The binder covers a lysine-rich face of the H15 domain of histone H1-I from Volvox carteri. This surface runs from a polar loop along a helix to a small hydrophobic patch of tyrosine, valine and phenylalanine.

Target sequence: THPPYIEMVKDAITTLKERNGSSLPALKKFIENKYGKDIHDKNFAKTLSQVVKTFVKGGKLVKVKGSFKLSE

The starting design is a helical minibinder of 82 residues: SSPKERREAALINILSRLINAESDIEDAAKAGDKKGIKKHIKRFRKYINSKRFKRAFKGFTKDEKEPVEEEIAEIEEVIKKL

Here is the predicted structure of the unmutated complex.
Amino acid sequence: THPPYIEMVKDAITTLKERNGSSLPALKKFIENKYGKDIHDKNFAKTLSQVVKTFVKGGKLVKVKGSFKLSE
Amino acid sequence: SSPKERREAALINILSRLINAESDIEDAAKAGDKKGIKKHIKRFRKYINSKRFKRAFKGFTKDEKEPVEEEIAEIEEVIKKL
């Protein structure tokens, strides 16, 4: 099994440490590399895209120039 | 976990399941699999009419309901064009 999506996204952002946040392709690549064997969603990329949008709307992420940072 | 965390987990699970239902219908249509198309549509409709889905959906905020409604609308368009 894999951690909840929010935890995987937090792991990606904190590990990648990109100055302007992490892009969706970067989040996808990191999560696939680290958690991919435990992810059983054949449409993971589309699911992640929608999940990230809900995290931005919910205040867990902030969108910055096409990339995403953790809120506070 | 908190109620907000449980609601968020339910939202993600619902979105994943709907996205995969759409893909299953599209894949069956692409393959000419008429039996598969019928099966996946039946499964999708049973799911969105289930007590479990309706209870979870009712508890979502407006911002959470919108992507769910959008994905359902996309699936309905796929079905309409079959």

All structures and binding effects here are computed, so experiments might show something different.

Binder helix 1 sets Ile12 against target Tyr5 and Val51, and Ile19 against target Asn43, Lys46 and Thr47. Acidic side chains on binder helices 1 and 4 pair with target Lys42, Lys46 and Lys57.

## Variant 1: position 69

Does changing binder glutamate 69 to leucine help, hurt or make no difference?

Result: No real difference is predicted. Neither side chain at this helix 4 position keeps contact with the target. The starting design remains the running best.

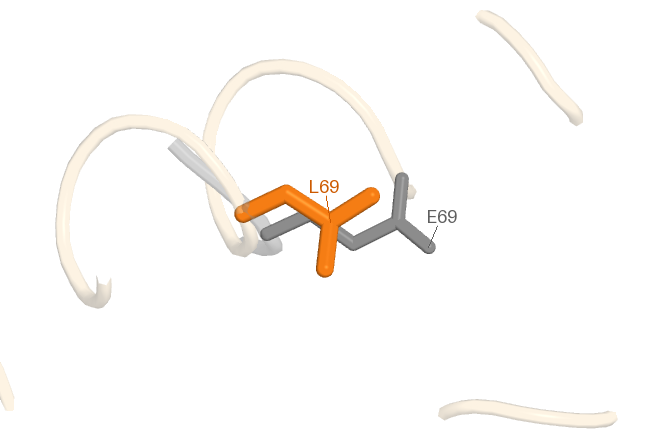
Glutamate 69 to leucine, with the old side chain gray and the new one orange; target residues, otherwise blue, are too distant to draw. Dashes in these pictures mark polar contacts in a single prediction; some don't hold up in repeat predictions, and the text doesn't count them.

## Variant 2: positions 67 and 74

How does binding shift, if at all, with proline 67 to tyrosine and glutamate 74 to serine?

Result: Predicted binding hardly shifts. On helix 4, Tyr67 rests against target Lys53 and Thr54 and hydrogen-bonds to the Lys53 backbone, whereas proline only grazed the surface. Ser74 gives up the salt bridge to target Lys46.

Elsewhere, binder Ile19 gains contact with target Gln50, while binder Glu8 and Glu66 lose target Phe55 and Lys57, respectively. Gains and losses may cancel, and neither substitution is kept.

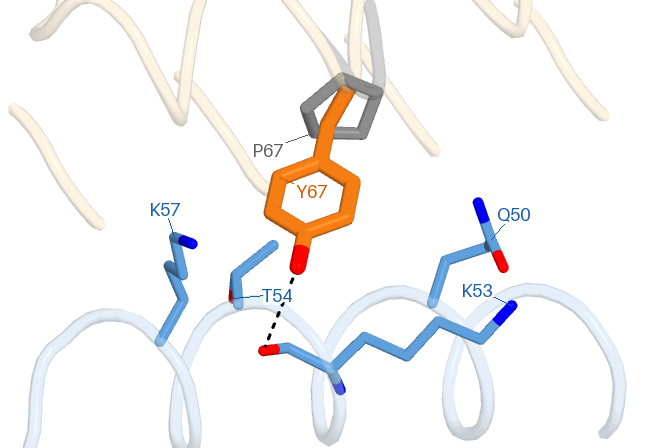
Proline 67 to tyrosine, with target Gln50, Lys53, Thr54 and Lys57.

## Variant 3: positions 16 and 56

What is the effect of serine 16 to lysine and alanine 56 to aspartate?

Result: Strongly positive, by prediction. On helix 1, Ser16 hydrogen-bonded to target Asp41. The longer Lys16 lies against both Asp41 and Thr47, and binder Ile19 picks up target Gln50. Lysine's reach and positive charge plausibly suit this spot beside an acid.

Position 56, on helix 3, has no lasting target contact either way, but its contribution cannot be separated out. Both substitutions enter the running best.

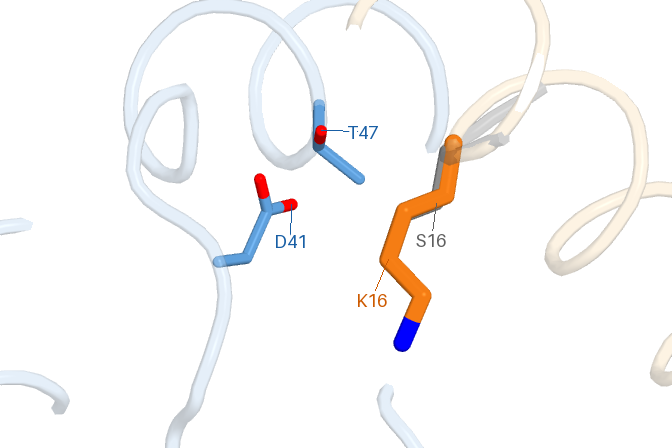
Serine 16 to lysine, with target Asp41 and Thr47.

## Variant 4: positions 4 and 16

With lysine 4 to glutamate and lysine 16 to histidine, is the design expected to keep, gain or lose binding?

Result: It is expected to lose a great deal. His16 hydrogen-bonds to target Asp41 but no longer reaches Thr47, suggesting that reach matters more here than the hydrogen bond. Binder Glu8 also loses its salt bridge to target Lys60, and binder Ile19 leaves target Gln50. Position 4 holds no target residue, though its charge reversal could contribute. Both are discarded.

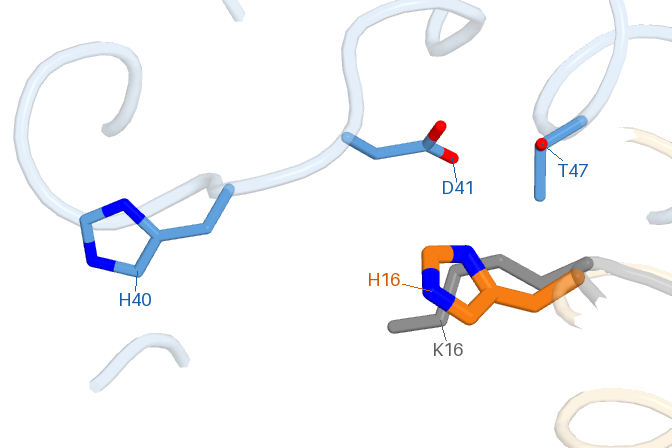
Lysine 16 to histidine, with target His40, Asp41 and Thr47.

## Variant 5: positions 16, 19, 20 and 66

Is it helpful, harmful or neutral to change lysine 16 to tyrosine, isoleucine 19 to glutamate, asparagine 20 to glutamate and glutamate 66 to aspartate?

Result: About neutral in the prediction, but the binder sits differently. Tyr16 meets another patch, including target Leu24, Val52 and Phe68. Glu19 and Glu20 trade target Asn43 for contacts that include Lys53, and Asp66 lacks the salt bridge to target Lys57. This says little about how these side chains suit the original site, and the running best stands.

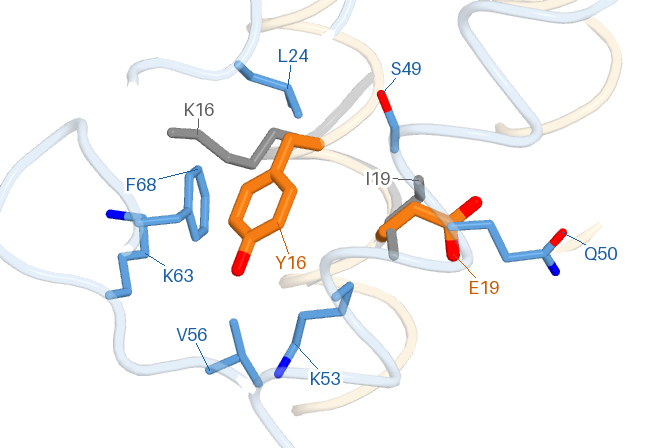
Lysine 16 to tyrosine and isoleucine 19 to glutamate, with the previous binder overlaid, near target Leu24, Ser49, Lys53 and Phe68.

## Variant 6: position 75

Which way, if any, does isoleucine 75 to alanine move binding?

Result: Predicted binding moves upward. Neither residue engages the target, but binder Glu71, one turn away on helix 4, now touches and hydrogen-bonds to target Gln50. The smaller side chain may let the helix settle differently. Ala75 joins the running best.

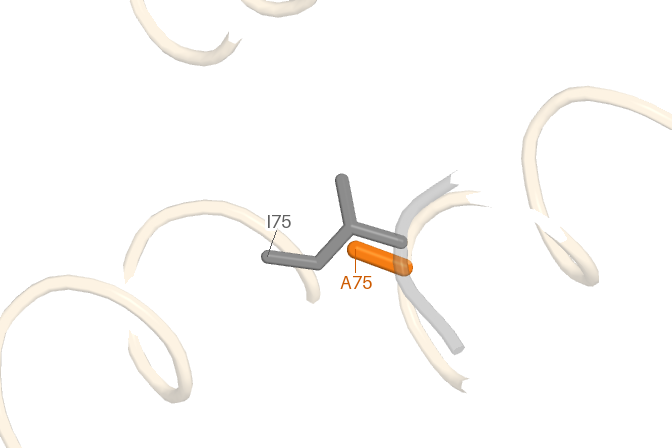
Isoleucine 75 to alanine, with no target residue near enough to draw.

## Variant 7: positions 15, 27, 66 and 67

What effect comes from leucine 15 to histidine, aspartate 27 to glutamine, glutamate 66 to phenylalanine and proline 67 to tyrosine?

Result: A strongly negative one is predicted, and the binder cannot be placed reliably. Asp27 and Glu66 had paired with target Lys42 and Lys57, Pro67 lay against target Thr54, and Leu15 brushed the surface. Removing two acids that face lysines is a plausible cause, though no substitution is isolated. None is kept.

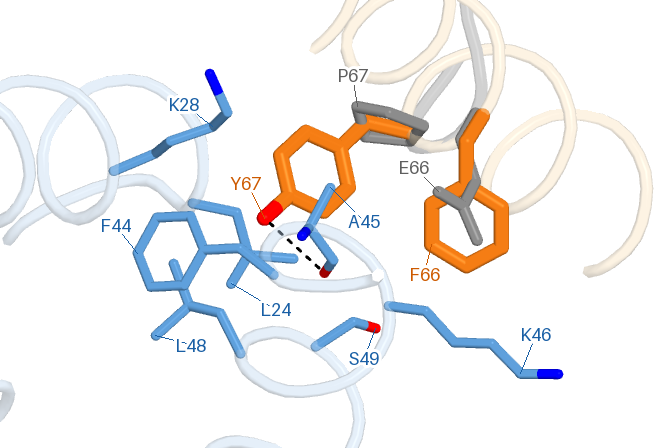
Proline 67 to tyrosine and glutamate 66 to phenylalanine, with the previous binder overlaid, near target Leu24, Phe44 and Lys46.

## Variant 8: positions 9, 16, 67 and 70

Should binding hold, rise or fall with alanine 9 to isoleucine, lysine 16 to alanine, proline 67 to methionine and glutamate 70 to lysine?

Result: It is expected to fall sharply. No dependable arrangement emerges, so the new contacts are unknown. Alanine probably cannot reach target Thr47 as Lys16 did, and Lys70 brings positive charge toward an already basic face. The running best is unchanged.

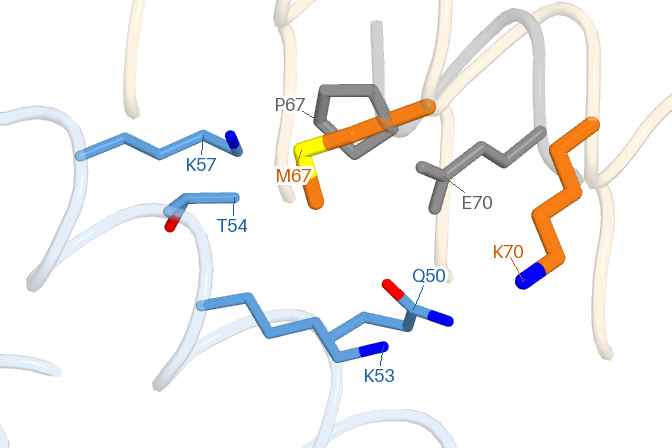
Proline 67 to methionine and glutamate 70 to lysine, with target Gln50, Lys53, Thr54 and Lys57.

## Variant 9: position 59

How would you rate glycine 59 to alanine: helpful, harmful or neutral?

Result: Neutral, as modelled. Alanine generally favors helices more than glycine does, but this helix 3 position has no stable target contact in either form. Glycine stays.

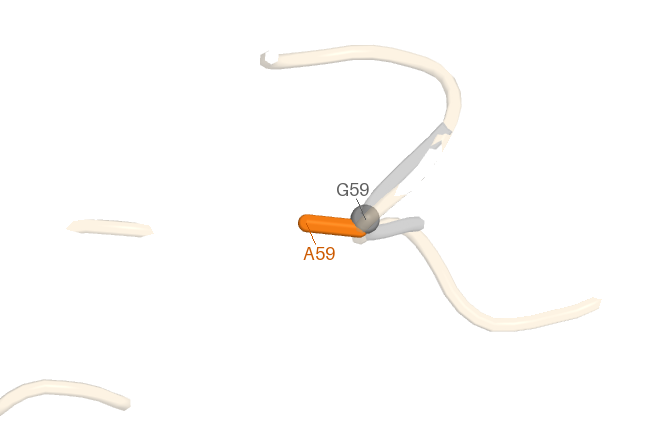
Glycine 59 to alanine, with no target residue in drawing range.

## Variant 10: position 78

Does valine 78 to alanine shift binding, and if so, how?

Result: Computed binding stays about level. This helix 4 position is off the interface before and after. Binder Glu8 loses its salt bridge to target Lys60, which suggests that this pairing is dispensable. Valine stays.

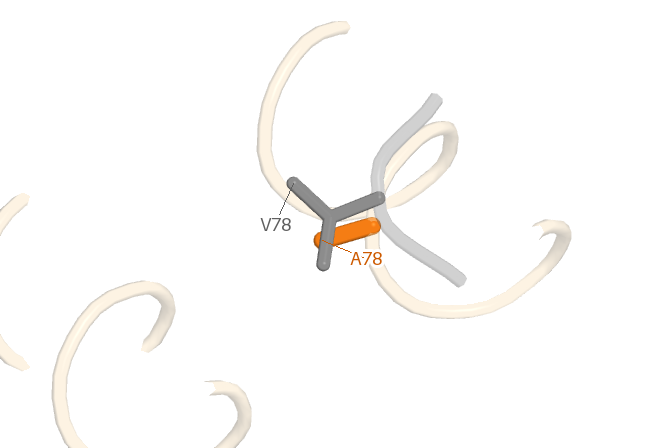
Valine 78 to alanine, with no target residue close enough to show.

## Variant 11: positions 11, 16, 52 and 56

What is the effect of leucine 11 to glutamate, lysine 16 to alanine, arginine 52 to lysine and aspartate 56 to leucine?

Result: Strongly negative in the prediction, with the binder repositioned. Leu11 had rested on target Thr54, whereas Glu11 hydrogen-bonds to target Asn43 and touches Ala45. Position 16 moves from target Thr47 to Leu24, and the two helix 3 positions stay uninvolved. Replacing two contact residues on helix 1 may undo the original fit. All four are dropped.

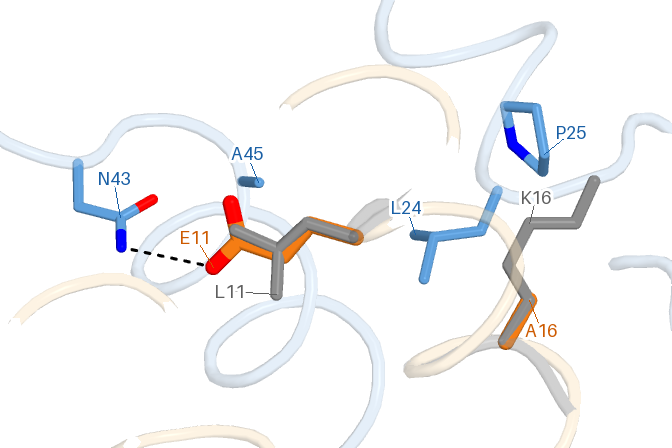
Lysine 16 to alanine and leucine 11 to glutamate, with the previous binder overlaid, near target Leu24, Pro25, Asn43 and Ala45.

## Variant 12: positions 43, 46, 64 and 69

Is binding likely to be kept, gained or lost on changing the binder's arginine 43 to alanine, lysine 46 to asparagine, glutamate 64 to glutamine and glutamate 69 to leucine?

Result: A gain is predicted. Contacts do not explain it, since none of these positions on helices 2 and 4 holds the target before or after. Leu69 was neutral alone in the starting design, hinting that the others, or the combination, matter. All four enter the running best.

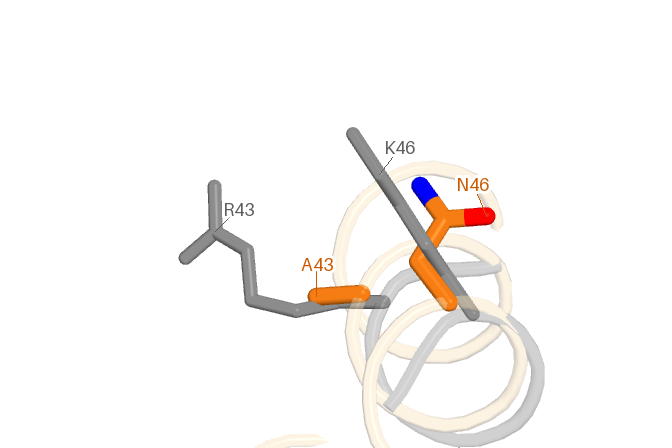
Binder arginine 43 to alanine and lysine 46 to asparagine, with no target residue near enough to draw.

## Variant 13: positions 16, 19, 20 and 23

Do lysine 16 to asparagine, isoleucine 19 to aspartate, asparagine 20 to lysine and serine 23 to aspartate help, hurt or do neither?

Result: They hurt predicted binding badly, leaving no trustworthy placement. Lys16 and Ile19 had together covered target Asp41, Asn43, Lys46 and Thr47. Asn20 hydrogen-bonded to target Asp41 and Asn43, and binder Ser23 to that same asparagine. The changes probably disrupt both the packing and the hydrogen bonds around the target loop. None is carried forward.

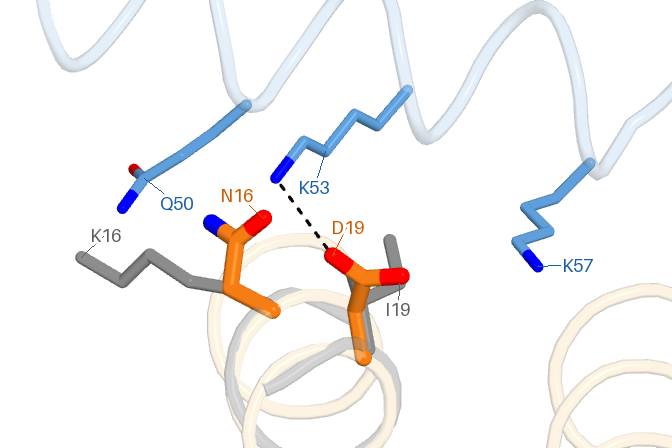
Isoleucine 19 to aspartate and lysine 16 to asparagine, with the previous binder overlaid, near target Gln50, Lys53 and Lys57.

## Variant 14: positions 8 and 12

How does binding respond, if at all, to glutamate 8 to aspartate with isoleucine 12 to lysine?

Result: Modelled binding drops steeply, and the binder's position becomes uncertain. Ile12 had nestled against target Tyr5, Val51 and Phe55, while binder Glu8 met target Phe55 and Lys60. A charged lysine likely suits that hydrophobic patch poorly, though the shorter acid may also cost something. Neither is kept.

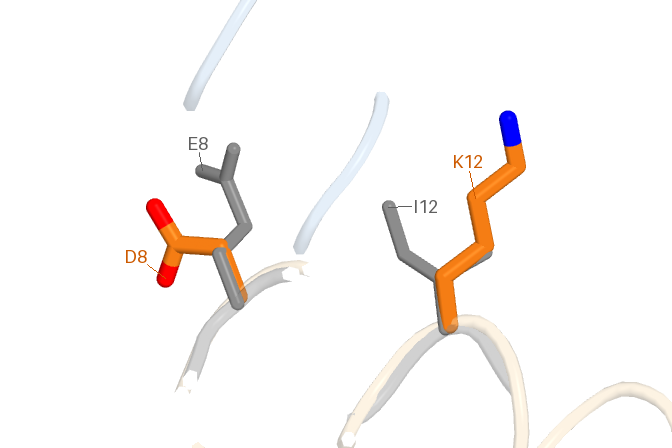
Isoleucine 12 to lysine and glutamate 8 to aspartate, with the previous binder overlaid and no target residue close enough to draw.

## Variant 15: positions 8 and 12 again

What does glutamate 8 to aspartate do when paired with isoleucine 12 to tyrosine?

Result: The predicted effect is strongly negative. Asp8 keeps the salt bridge to target Lys60 but loses Phe55. Tyr12 touches target Tyr5 and Thr47, giving up Val51 and Phe55. Binder Lys16 loses target Thr47, and binder Lys4 comes close to the like-charged target Lys60, although binder Leu15 and Ile19 gain target Gln50.

Poorer coverage of the hydrophobic patch may explain the loss. Both position 12 variants include Asp8, however, so the blame cannot be assigned. The running best stands.

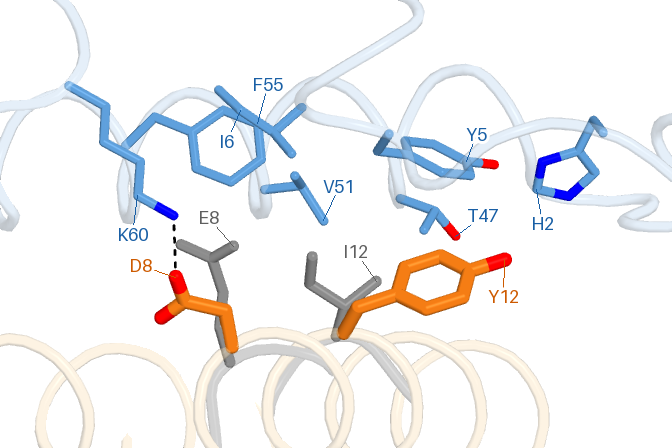
Isoleucine 12 to tyrosine and glutamate 8 to aspartate, with target Tyr5, Thr47, Val51, Phe55 and Lys60.

## What this target wants

The overall best is variant 12, predicted to bind far better than the start, with a confidently modelled interface. It carries Lys16, Ala43, Asn46, Asp56, Gln64, Leu69 and Ala75.

Final sequence: SSPKERREAALINILKRLINAESDIEDAAKAGDKKGIKKHIKAFRNYINSKRFKRDFKGFTKDQKEPVLEEIAEAEEVIKKL

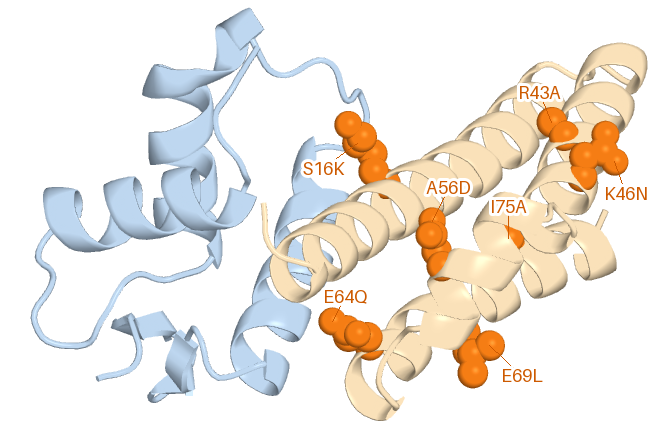
The final complex, with the target pale blue, the binder pale orange and side chains that differ from the start as orange spheres.

The predictions favor an interface carried by binder helix 1. Aliphatic side chains supply the packing: Ile12 on target Tyr5, Val51 and Phe55, Leu11 on target Thr54, and Ile19 around target Thr47. Long side chains appear to suit binder positions 8 and 16, where glutamate reaches target Phe55 and lysine spans target Asp41 and Thr47. The binder's small polar Asn20 and Ser23 hydrogen-bond to the target loop.

Around this core, binder acids meet target lysines: positions 24 and 27 pair with Lys42, positions 22, 71 and 74 with Lys46, and position 66 with Lys57. Some of these bridges seem expendable, and changes away from the interface, such as Ala75, can help.

In this binding arrangement, the predictions disfavor combinations that put charge on the aliphatic positions, shorten Glu8 while replacing Ile12, swap Lys16 for something shorter, or strip the acids from both 27 and 66.